The target is the transcriptional regulator MraZ from Clostridia.

Target sequence: MFMGEYNHIIDAKGRIIVPSKFRDSLGEHFVVTVGLDGCLFVYPNEEWQHFVEQLKNLPGNKEARQLQRYFMAGAADCEVDKQGRILIPGNLRQHAGLDKDIVFVGVLSKIEIWSKERWESNSYDNMDEIADHMSEFGLSF

Starting minibinder sequence: DEEIREEIPELIKLLFRLVKQLIRAKKNGGGSPFIINFLKDEIQETYDVIQEKMEELAEAENQ

The two are predicted to dock like this:
Amino acid sequence: MFMGEYNHIIDAKGRIIVPSKFRDSLGEHFVVTVGLDGCLFVYPNEEWQHFVEQLKNLPGNKEARQLQRYFMAGAADCEVDKQGRILIPGNLRQHAGLDKDIVFVGVLSKIEIWSKERWESNSYDNMDEIADHMSEFGLSF
Amino acid sequence: DEEIREEIPELIKLLFRLVKQLIRAKKNGGGSPFIINFLKDEIQETYDVIQEKMEELAEAENQ
């Protein structure tokens, strides 16, 4: 389970230190792909296979092919180097606008990578609307 | 006990962010059914983990 926020810096070559809290659960080999809202998704191999199964189970229509192309064509196999870093391919760095300050965010079964600028612009600013949607799910605290 | 107490607020923050993400996905062109369901599944999983952690905390405090 991945949880929490960790601030790091991407270097000029596109490498980022993986938070030590995430390394064991992430494993030696994992997948990085395009995410939602201009972030990157990082999946351990088992969780990547589950996500791929969801994509494969879509009805065979134009929208399904576009989604499969989006996530699969963007996907890159990655591994942690001896210094605990991963190399983010240039196309994925461009997708997420990664430059210098970045944030690793744990989202249970996966990790998200955000530029710090995009992460900060993704703040909670309409709590009434959020609460209304939570009620639609039958969620209460 | 202290680890659970620290985790619950972070999970609630994650839950609110995911709900906001779902709201945006619904507004932007009606959203893809796949993306909507993907986010709904993540919201449900996060909520379930929160409930599990709250039950664990309540049990620990009764001992």
């Amino acid at each position: 389970m991945f949880m929490g926020e960790y601030n790091h810096i991407i270097d000029a070559k596109g490498r980022i230190i993986v938070p030590s809290k995430f390394r064991d659960s992430l494993g030696e080999h994992f997948v990085v792909t395009v995410g939602l809202d201009g972030c990157l998704f990082v999946y351990p191999n088992e969780e990547w296979q589950h996500f791929v199964e969801q994509l494969k189970n879509l009805p065979g229509n134009k929208e399904a092919r576009q989604l499969q192309r989006y996530f699969m064509a963007g996907a890159a196999d990655c591994e942690v180097d001896k210094q605990g870093r991963i190399l983010i391919p240039g196309n994925l760095r461009q997708h997420a606008g990664l430059d210098k300050d970045i944030v690793f965010v744990g989202v249970l079964s996966k990790i998200e990578i955000w530029s710090k600028e995009r992460w900060e612009s993704n703040s909670y600013d309409n709590m009434d609307e959020i609460a209304d949607h939570m009620s639609e799910f039958g969620l209460s605290f | 006990d202290e680890e659970i107490r620290e985790e619950i607020p972070e999970l609630i923050k994650l839950l609110f962010r995911l709900v906001k993400q779902l709201i945006r996905a619904k507004k932007n062109g009606g959203g893809s059914p796949f993306i909507i369901n993907f986010l709904k599944d993540e919201i449900q999983e996060t909520y379930d983990v929160i409930q599990e952690k709250m039950e664990e905390l309540a049990e620990a405090e009764n001992q």

All structures and binding outcomes described here are computed predictions, not measurements.

## Design 1: positions 21 and 53

Leucine in place of the binder's Gln21, with phenylalanine in place of Lys53, is predicted to weaken binding greatly. Gln21, in helix 1, hydrogen-bonds to target Asp37, while Lys53, in helix 2, only grazes target Met1. The changed binder cannot be placed reliably on the target. Leucine's inability to make that hydrogen bond may matter, but neither change is tested alone. The starting sequence remains the baseline.

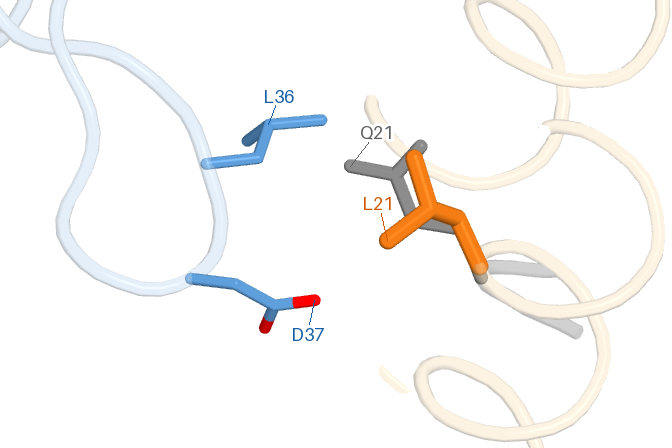
Leucine (orange) in place of binder Gln21 (gray), with target Leu36 and Asp37 in blue. Each close-up shows one of several predicted models, with close polar atoms joined by dashes; a bond that most other predictions lack is treated as absent in the text.

## Design 2: position 17

With tyrosine in place of Arg17 in helix 1, predicted affinity rises. The arginine forms a salt bridge with target Glu112 and lies against target Trp119. Tyrosine hydrogen-bonds to Glu112 and rests against both residues, so a ring with a polar tip seems to suit this site better than a flexible, charged chain. Although binder Leu39 loses contact with target Leu36, this design becomes the baseline.

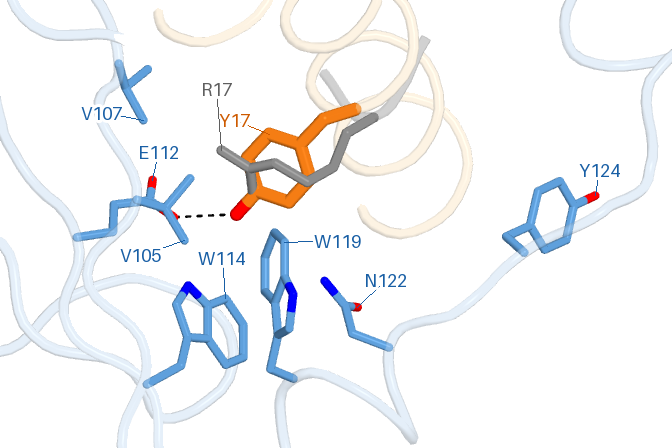
Tyrosine in place of Arg17, with target residues including Glu112, Trp114 and Trp119.

## Design 3: positions 23 and 26

Alanine in place of Ile23 and leucine in place of Lys26 make a poorer predicted binder. In helix 1, Ile23 touches target Tyr124, Glu129, Ile130 and His133; the small alanine reaches only His133. Lys26 hydrogen-bonds to His133 and pairs with target Glu136, whereas leucine finds no lasting partner. Either loss could account for the result, and both changes are dropped.

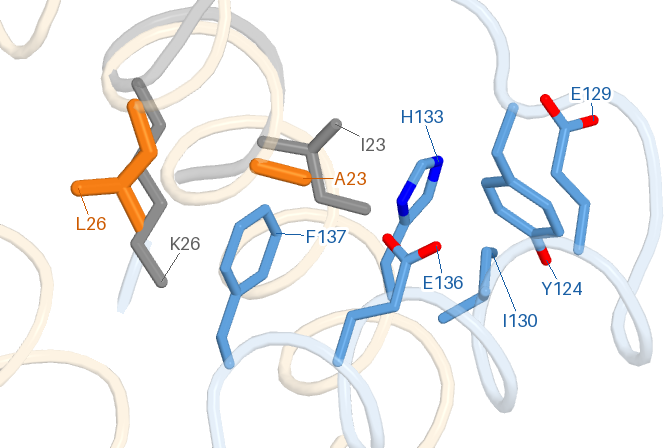
Alanine in place of Ile23 and leucine in place of Lys26, near target Ile130, His133 and Glu136.

## Design 4: positions 20 and 24

Isoleucine in place of Lys20 and tyrosine in place of Arg24, both in helix 1, are predicted to diminish binding. Isoleucine keeps the lysine's contacts with target Tyr124 and Ile130 but cannot hydrogen-bond to the Tyr124 backbone. Tyrosine trades the arginine's hydrogen bond to target Asn122 for one to the Ser123 backbone and leans on Tyr124. Binder Met54 also gains contact with target Phe141. The gains apparently do not repay the losses, and the baseline stands.

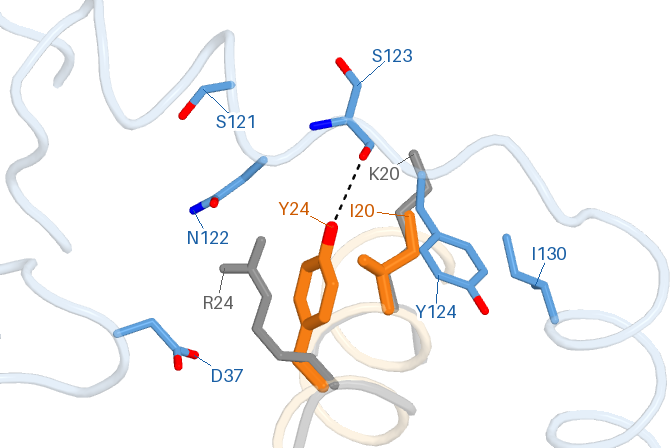
Isoleucine in place of Lys20 and tyrosine in place of Arg24, near target Asn122, Ser123, Tyr124 and Ile130.

## Design 5: position 24

Lysine in place of Arg24 is predicted to be roughly neutral. Lysine makes less contact with target Asn122 but preserves the hydrogen bond to it, suggesting that either long, positively charged donor can serve here. The baseline keeps arginine.

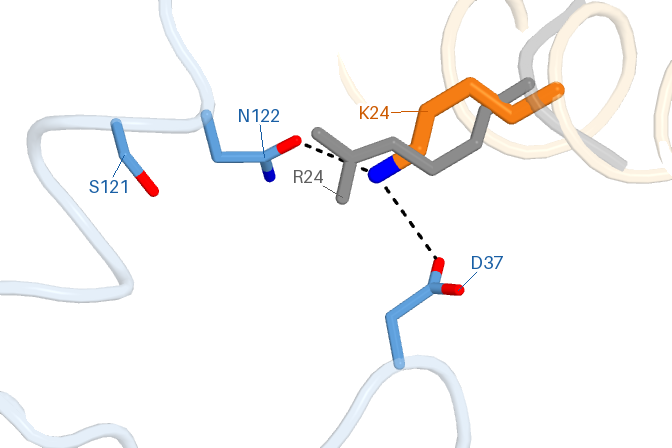
Lysine in place of Arg24, beside target Asp37, Ser121 and Asn122.

## Design 6: position 34

With valine in place of Phe34 in helix 2, predicted affinity falls sharply. The phenylalanine ring nestles among target Phe51, Gln54, Leu55, Leu58 and Leu67, and with valine no dependable bound arrangement emerges. Valine is also hydrophobic, but is probably too short to span this largely nonpolar patch. Phe34 stays.

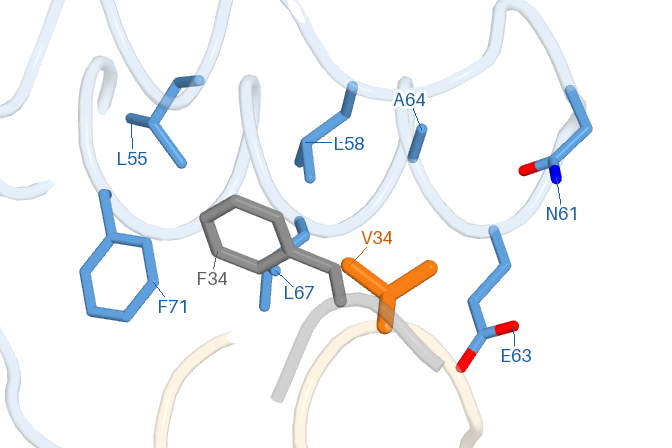
Valine in place of Phe34, with target residues including Leu55, Leu58 and Leu67.

## Design 7: position 14

Arginine in place of Leu14 is predicted to be strongly deleterious. This helix 1 leucine sits against target Val107 and Leu108. The new complex is too uncertain to read contacts from, but burying a charge against nonpolar side chains is generally costly and is a likely cause. The change is discarded.

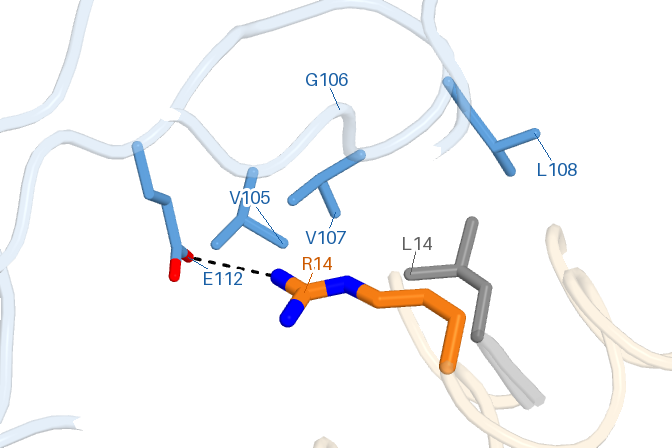
Arginine in place of Leu14, near target Val107, Leu108 and Glu112.

## Design 8: position 42

Glutamine in place of Glu42 in helix 2 is predicted to weaken binding. Glutamate forms a salt bridge with target Lys110, while glutamine only brushes that lysine and target Val107. Because the two side chains are nearly the same size, the comparison points to the negative charge as the useful feature. Glu42 is retained.

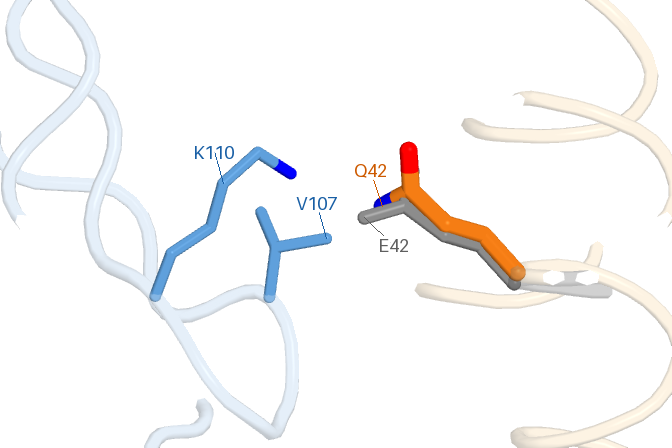
Glutamine in place of Glu42, beside target Val107 and Lys110.

## Design 9: position 16

Isoleucine in place of Phe16 gives a poorer predicted binder. From helix 1, the ring reaches target Met127 and Met134, but isoleucine holds no consistent contact. Methionine often associates well with aromatic rings, and the shorter, branched side chain probably lacks the reach. The baseline is unchanged.

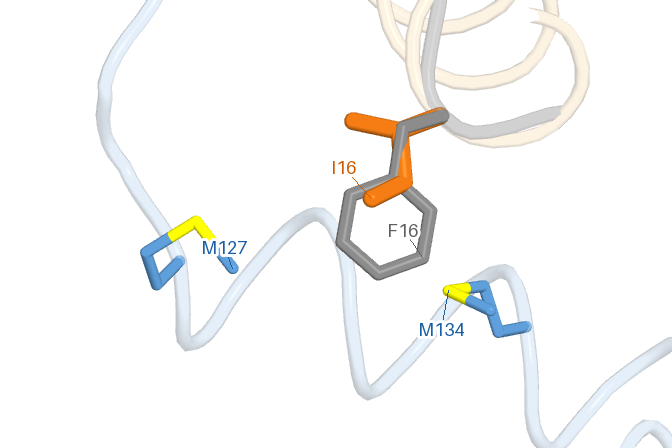
Isoleucine in place of Phe16, with target Met127 and Met134.

## Design 10: positions 16 and 20

Tyrosine in place of Phe16, together with arginine in place of Lys20, is predicted to boost binding. Tyrosine keeps a ring against target Met127 and touches Ile130 rather than Met134. Arginine stays against target Ile130 and exchanges the lysine's contacts with Tyr124 for a salt bridge to Asp125. The charge pairing or the shifted ring could each help, and their effects cannot be separated. Both enter the baseline.

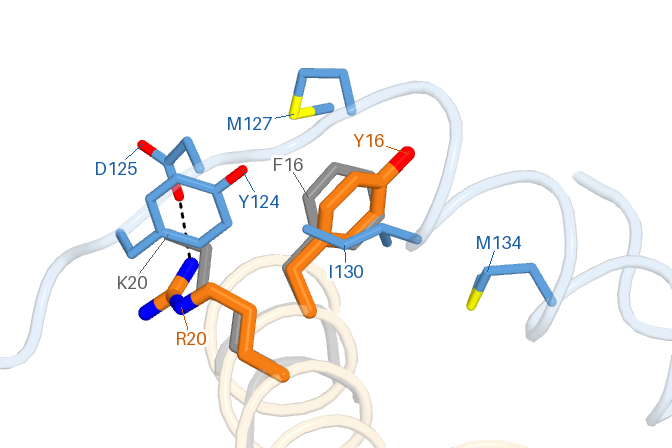
Tyrosine in place of Phe16 and arginine in place of Lys20, near target Asp125, Met127 and Ile130.

## Design 11: positions 40 and 42

With arginine in place of Lys40 and leucine in place of Glu42, predicted affinity falls. Both lie in helix 2, where position 40 touches target Phe137 with either side chain. Leucine gives up the salt bridge to target Lys110 and merely skims the surface, although binder Phe38 now meets that lysine. The lost charge is the likelier cause, given design 8. Neither change is kept.

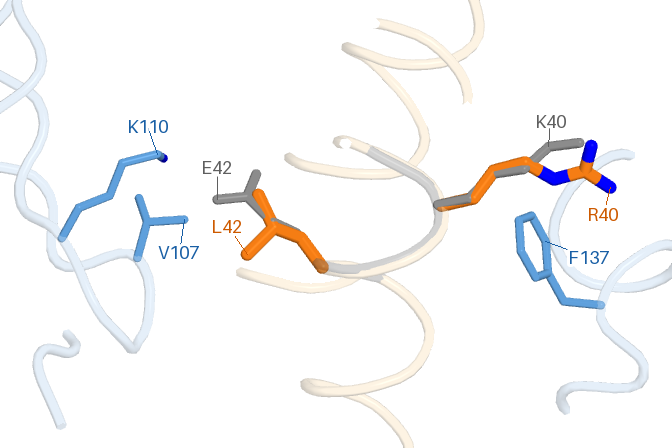
Arginine in place of Lys40 and leucine in place of Glu42, with target Val107, Lys110 and Phe137.

## Design 12: positions 14 and 19

Tryptophan in place of both Leu14 and Val19 makes a far poorer predicted binder. In the baseline, Leu14 fits against target Val107 and Leu108, and Val19 against target Ile130 and Met134. No trustworthy complex is modelled with the two large rings. One or both may crowd helix 1 away from the target, and the smaller residues stay.

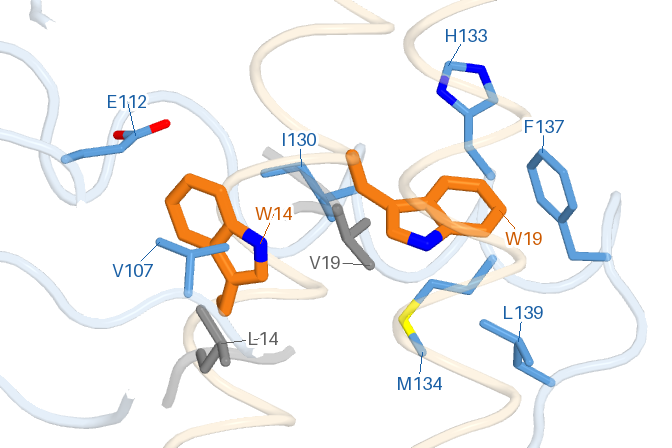
Tryptophan in place of Leu14 and Val19, near target Val107, Ile130 and Met134.

## Design 13: positions 7 and 24

Arginine in place of Glu7 and valine in place of Arg24 are predicted to be deleterious. Position 7, in helix 1, touches target Met3 either way. Valine loses the hydrogen bonds to target Asn122 and scarcely reaches Asp37. Elsewhere, binder Lys13 gains a salt bridge to target Glu5, while binder Arg20 loses its bridge to target Asp125 and meets Tyr124. The missing donor at position 24 is a plausible cause, though not an isolated one. The baseline holds.

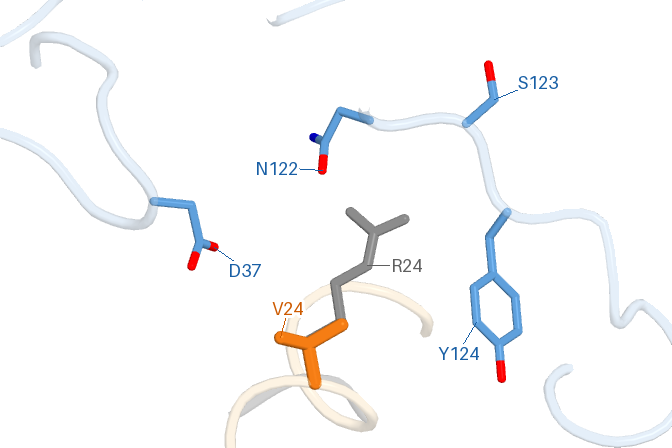
Valine in place of Arg24, near target Asp37 and Asn122.

## Design 14: position 26

Isoleucine in place of Lys26 is predicted to diminish binding. The hydrogen bond to target His133 and the salt bridge to Glu136 vanish with nothing stable replacing them, and binder Arg24 loses its bond to the target Asn122 backbone. As in design 3, a nonpolar side chain seems ill suited to these polar partners. Lysine remains.

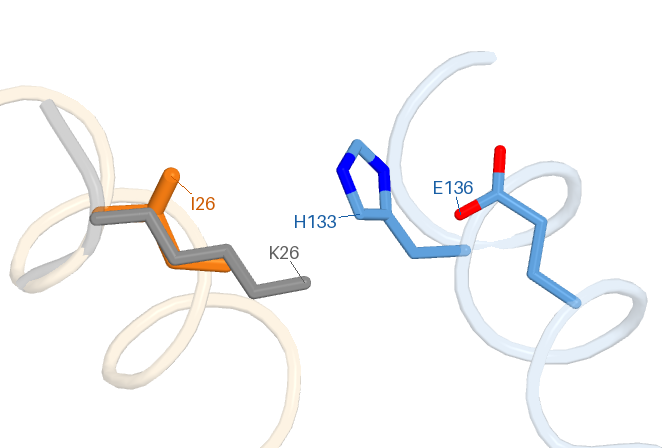
Isoleucine in place of Lys26, beside target His133 and Glu136.

## Design 15: positions 11 and 20

With phenylalanine in place of Leu11 and leucine in place of Arg20, both in helix 1, predicted affinity falls. Phenylalanine keeps contact with target Met3 and adds Met1 and Leu108. Leucine lies against target Tyr124 and Ile130 but forfeits the Asp125 salt bridge, and binder Gln21 loses its hydrogen bond to target Asp37. Added nonpolar contact apparently fails to offset these polar losses, and both changes are set aside.

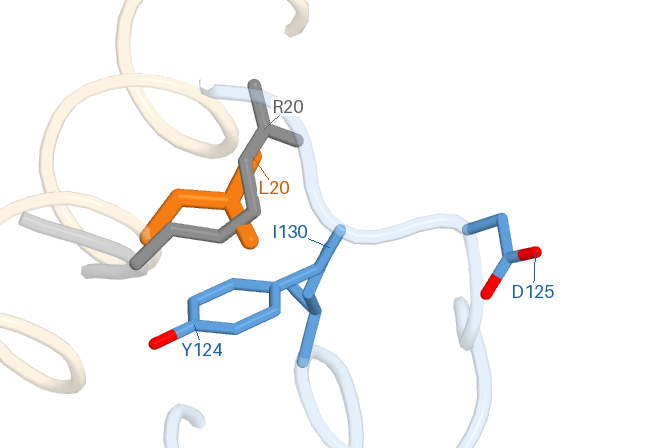
Leucine in place of Arg20, with target Tyr124, Asp125 and Ile130.

## Design 16: position 34

Methionine in place of Phe34 is predicted to weaken binding. It keeps target Leu58 and Leu67 but leaves Phe51, Gln54 and Leu55 for Pro59, Glu63 and Ala64, with a backbone hydrogen bond to Glu63. Binder Arg20 also loses its salt bridge to target Asp125. Taken with the valine result, this suggests that the patch prefers a broad ring. The baseline keeps phenylalanine.

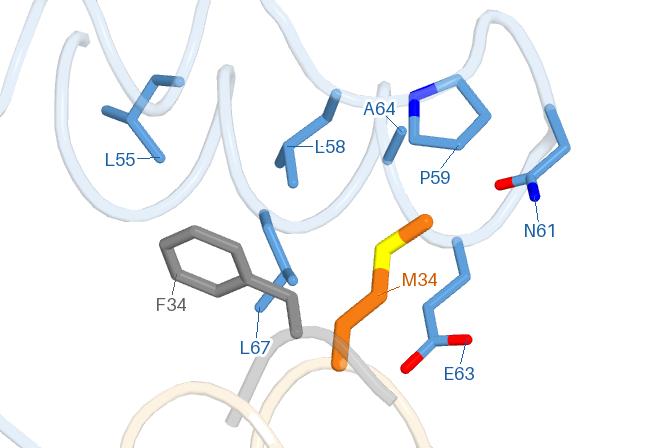
Methionine in place of Phe34, near target Leu58, Pro59, Glu63 and Leu67.

## Design 17: positions 10 and 47

Isoleucine in place of Glu10 and histidine in place of Tyr47 are predicted to strengthen binding. In helix 1, isoleucine settles against target Met3, which glutamate hardly reaches. In helix 2, histidine retains contact with target Leu139, gives up Phe141 and hydrogen-bonds to the Ser140 backbone. Binder Lys13 gains a salt bridge to target Glu5, while binder Arg24 loses part of its contact with target Asn122. Either change may supply the benefit, and both join the baseline.

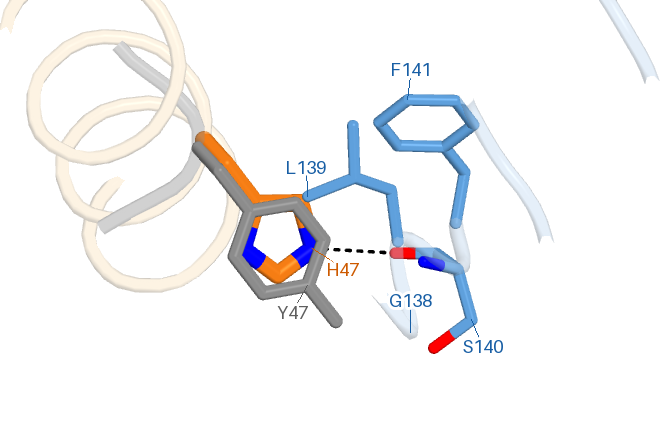
Histidine in place of Tyr47, beside target Leu139, Ser140 and Phe141.

## Design 18: position 22

Phenylalanine in place of Leu22 in helix 1 leaves predicted affinity about the same. The ring keeps the leucine's contact with target Phe137 and adds His133. The contacts do not explain why this brings no gain, and leucine stays.

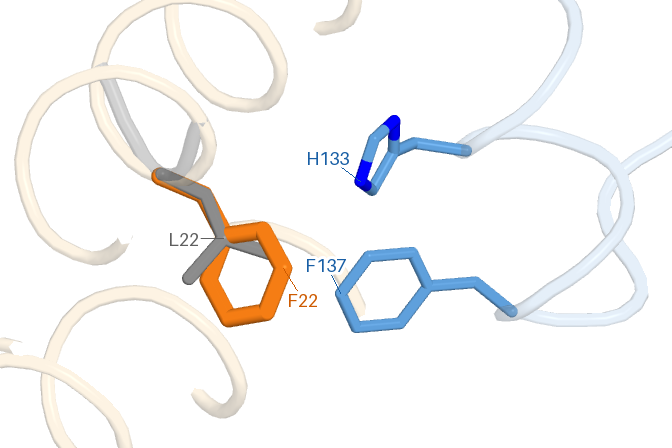
Phenylalanine in place of Leu22, with target His133 and Phe137.

## What the predictions favor

Design 17 is the best overall, and a far better predicted binder than the start. It carries Ile10, Tyr16, Tyr17, Arg20 and His47; of these, only Tyr17 is tested as a single change.

Final sequence: DEEIREEIPILIKLLYYLVRQLIRAKKNGGGSPFIINFLKDEIQETHDVIQEKMEELAEAENQ

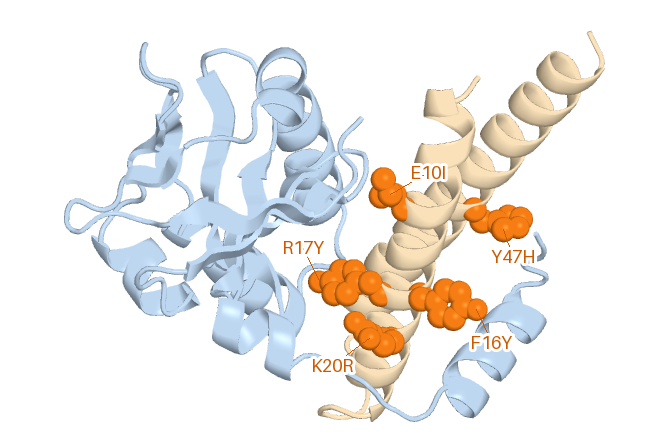
The final complex, with the target pale blue, the binder pale orange and the side chains that differ from the start as orange spheres.

The predictions favor well-fitted nonpolar contacts from both binder helices: phenylalanine at 34 for the target patch around Leu55, leucine at 14 for target Val107 and Leu108, an aromatic ring at 16 for target Met127, and tyrosine at 17 for target Glu112 and Trp119. Paired changes give more tentative support to binder Ile10, Val19, Ile23 and His47.

Around these, they favor a negative charge at 42 facing target Lys110, and long, positively charged hydrogen-bond donors at 20, 24 and 26. The exact partners are less certain, since the salt bridges of binder Arg20 and Lys26 are absent from the final model.

The predictions argue against replacing those charged residues with nonpolar ones. The largest predicted losses come with valine at 34, arginine at 14, tryptophans at 14 and 19 together, and leucine at 21 combined with phenylalanine at 53.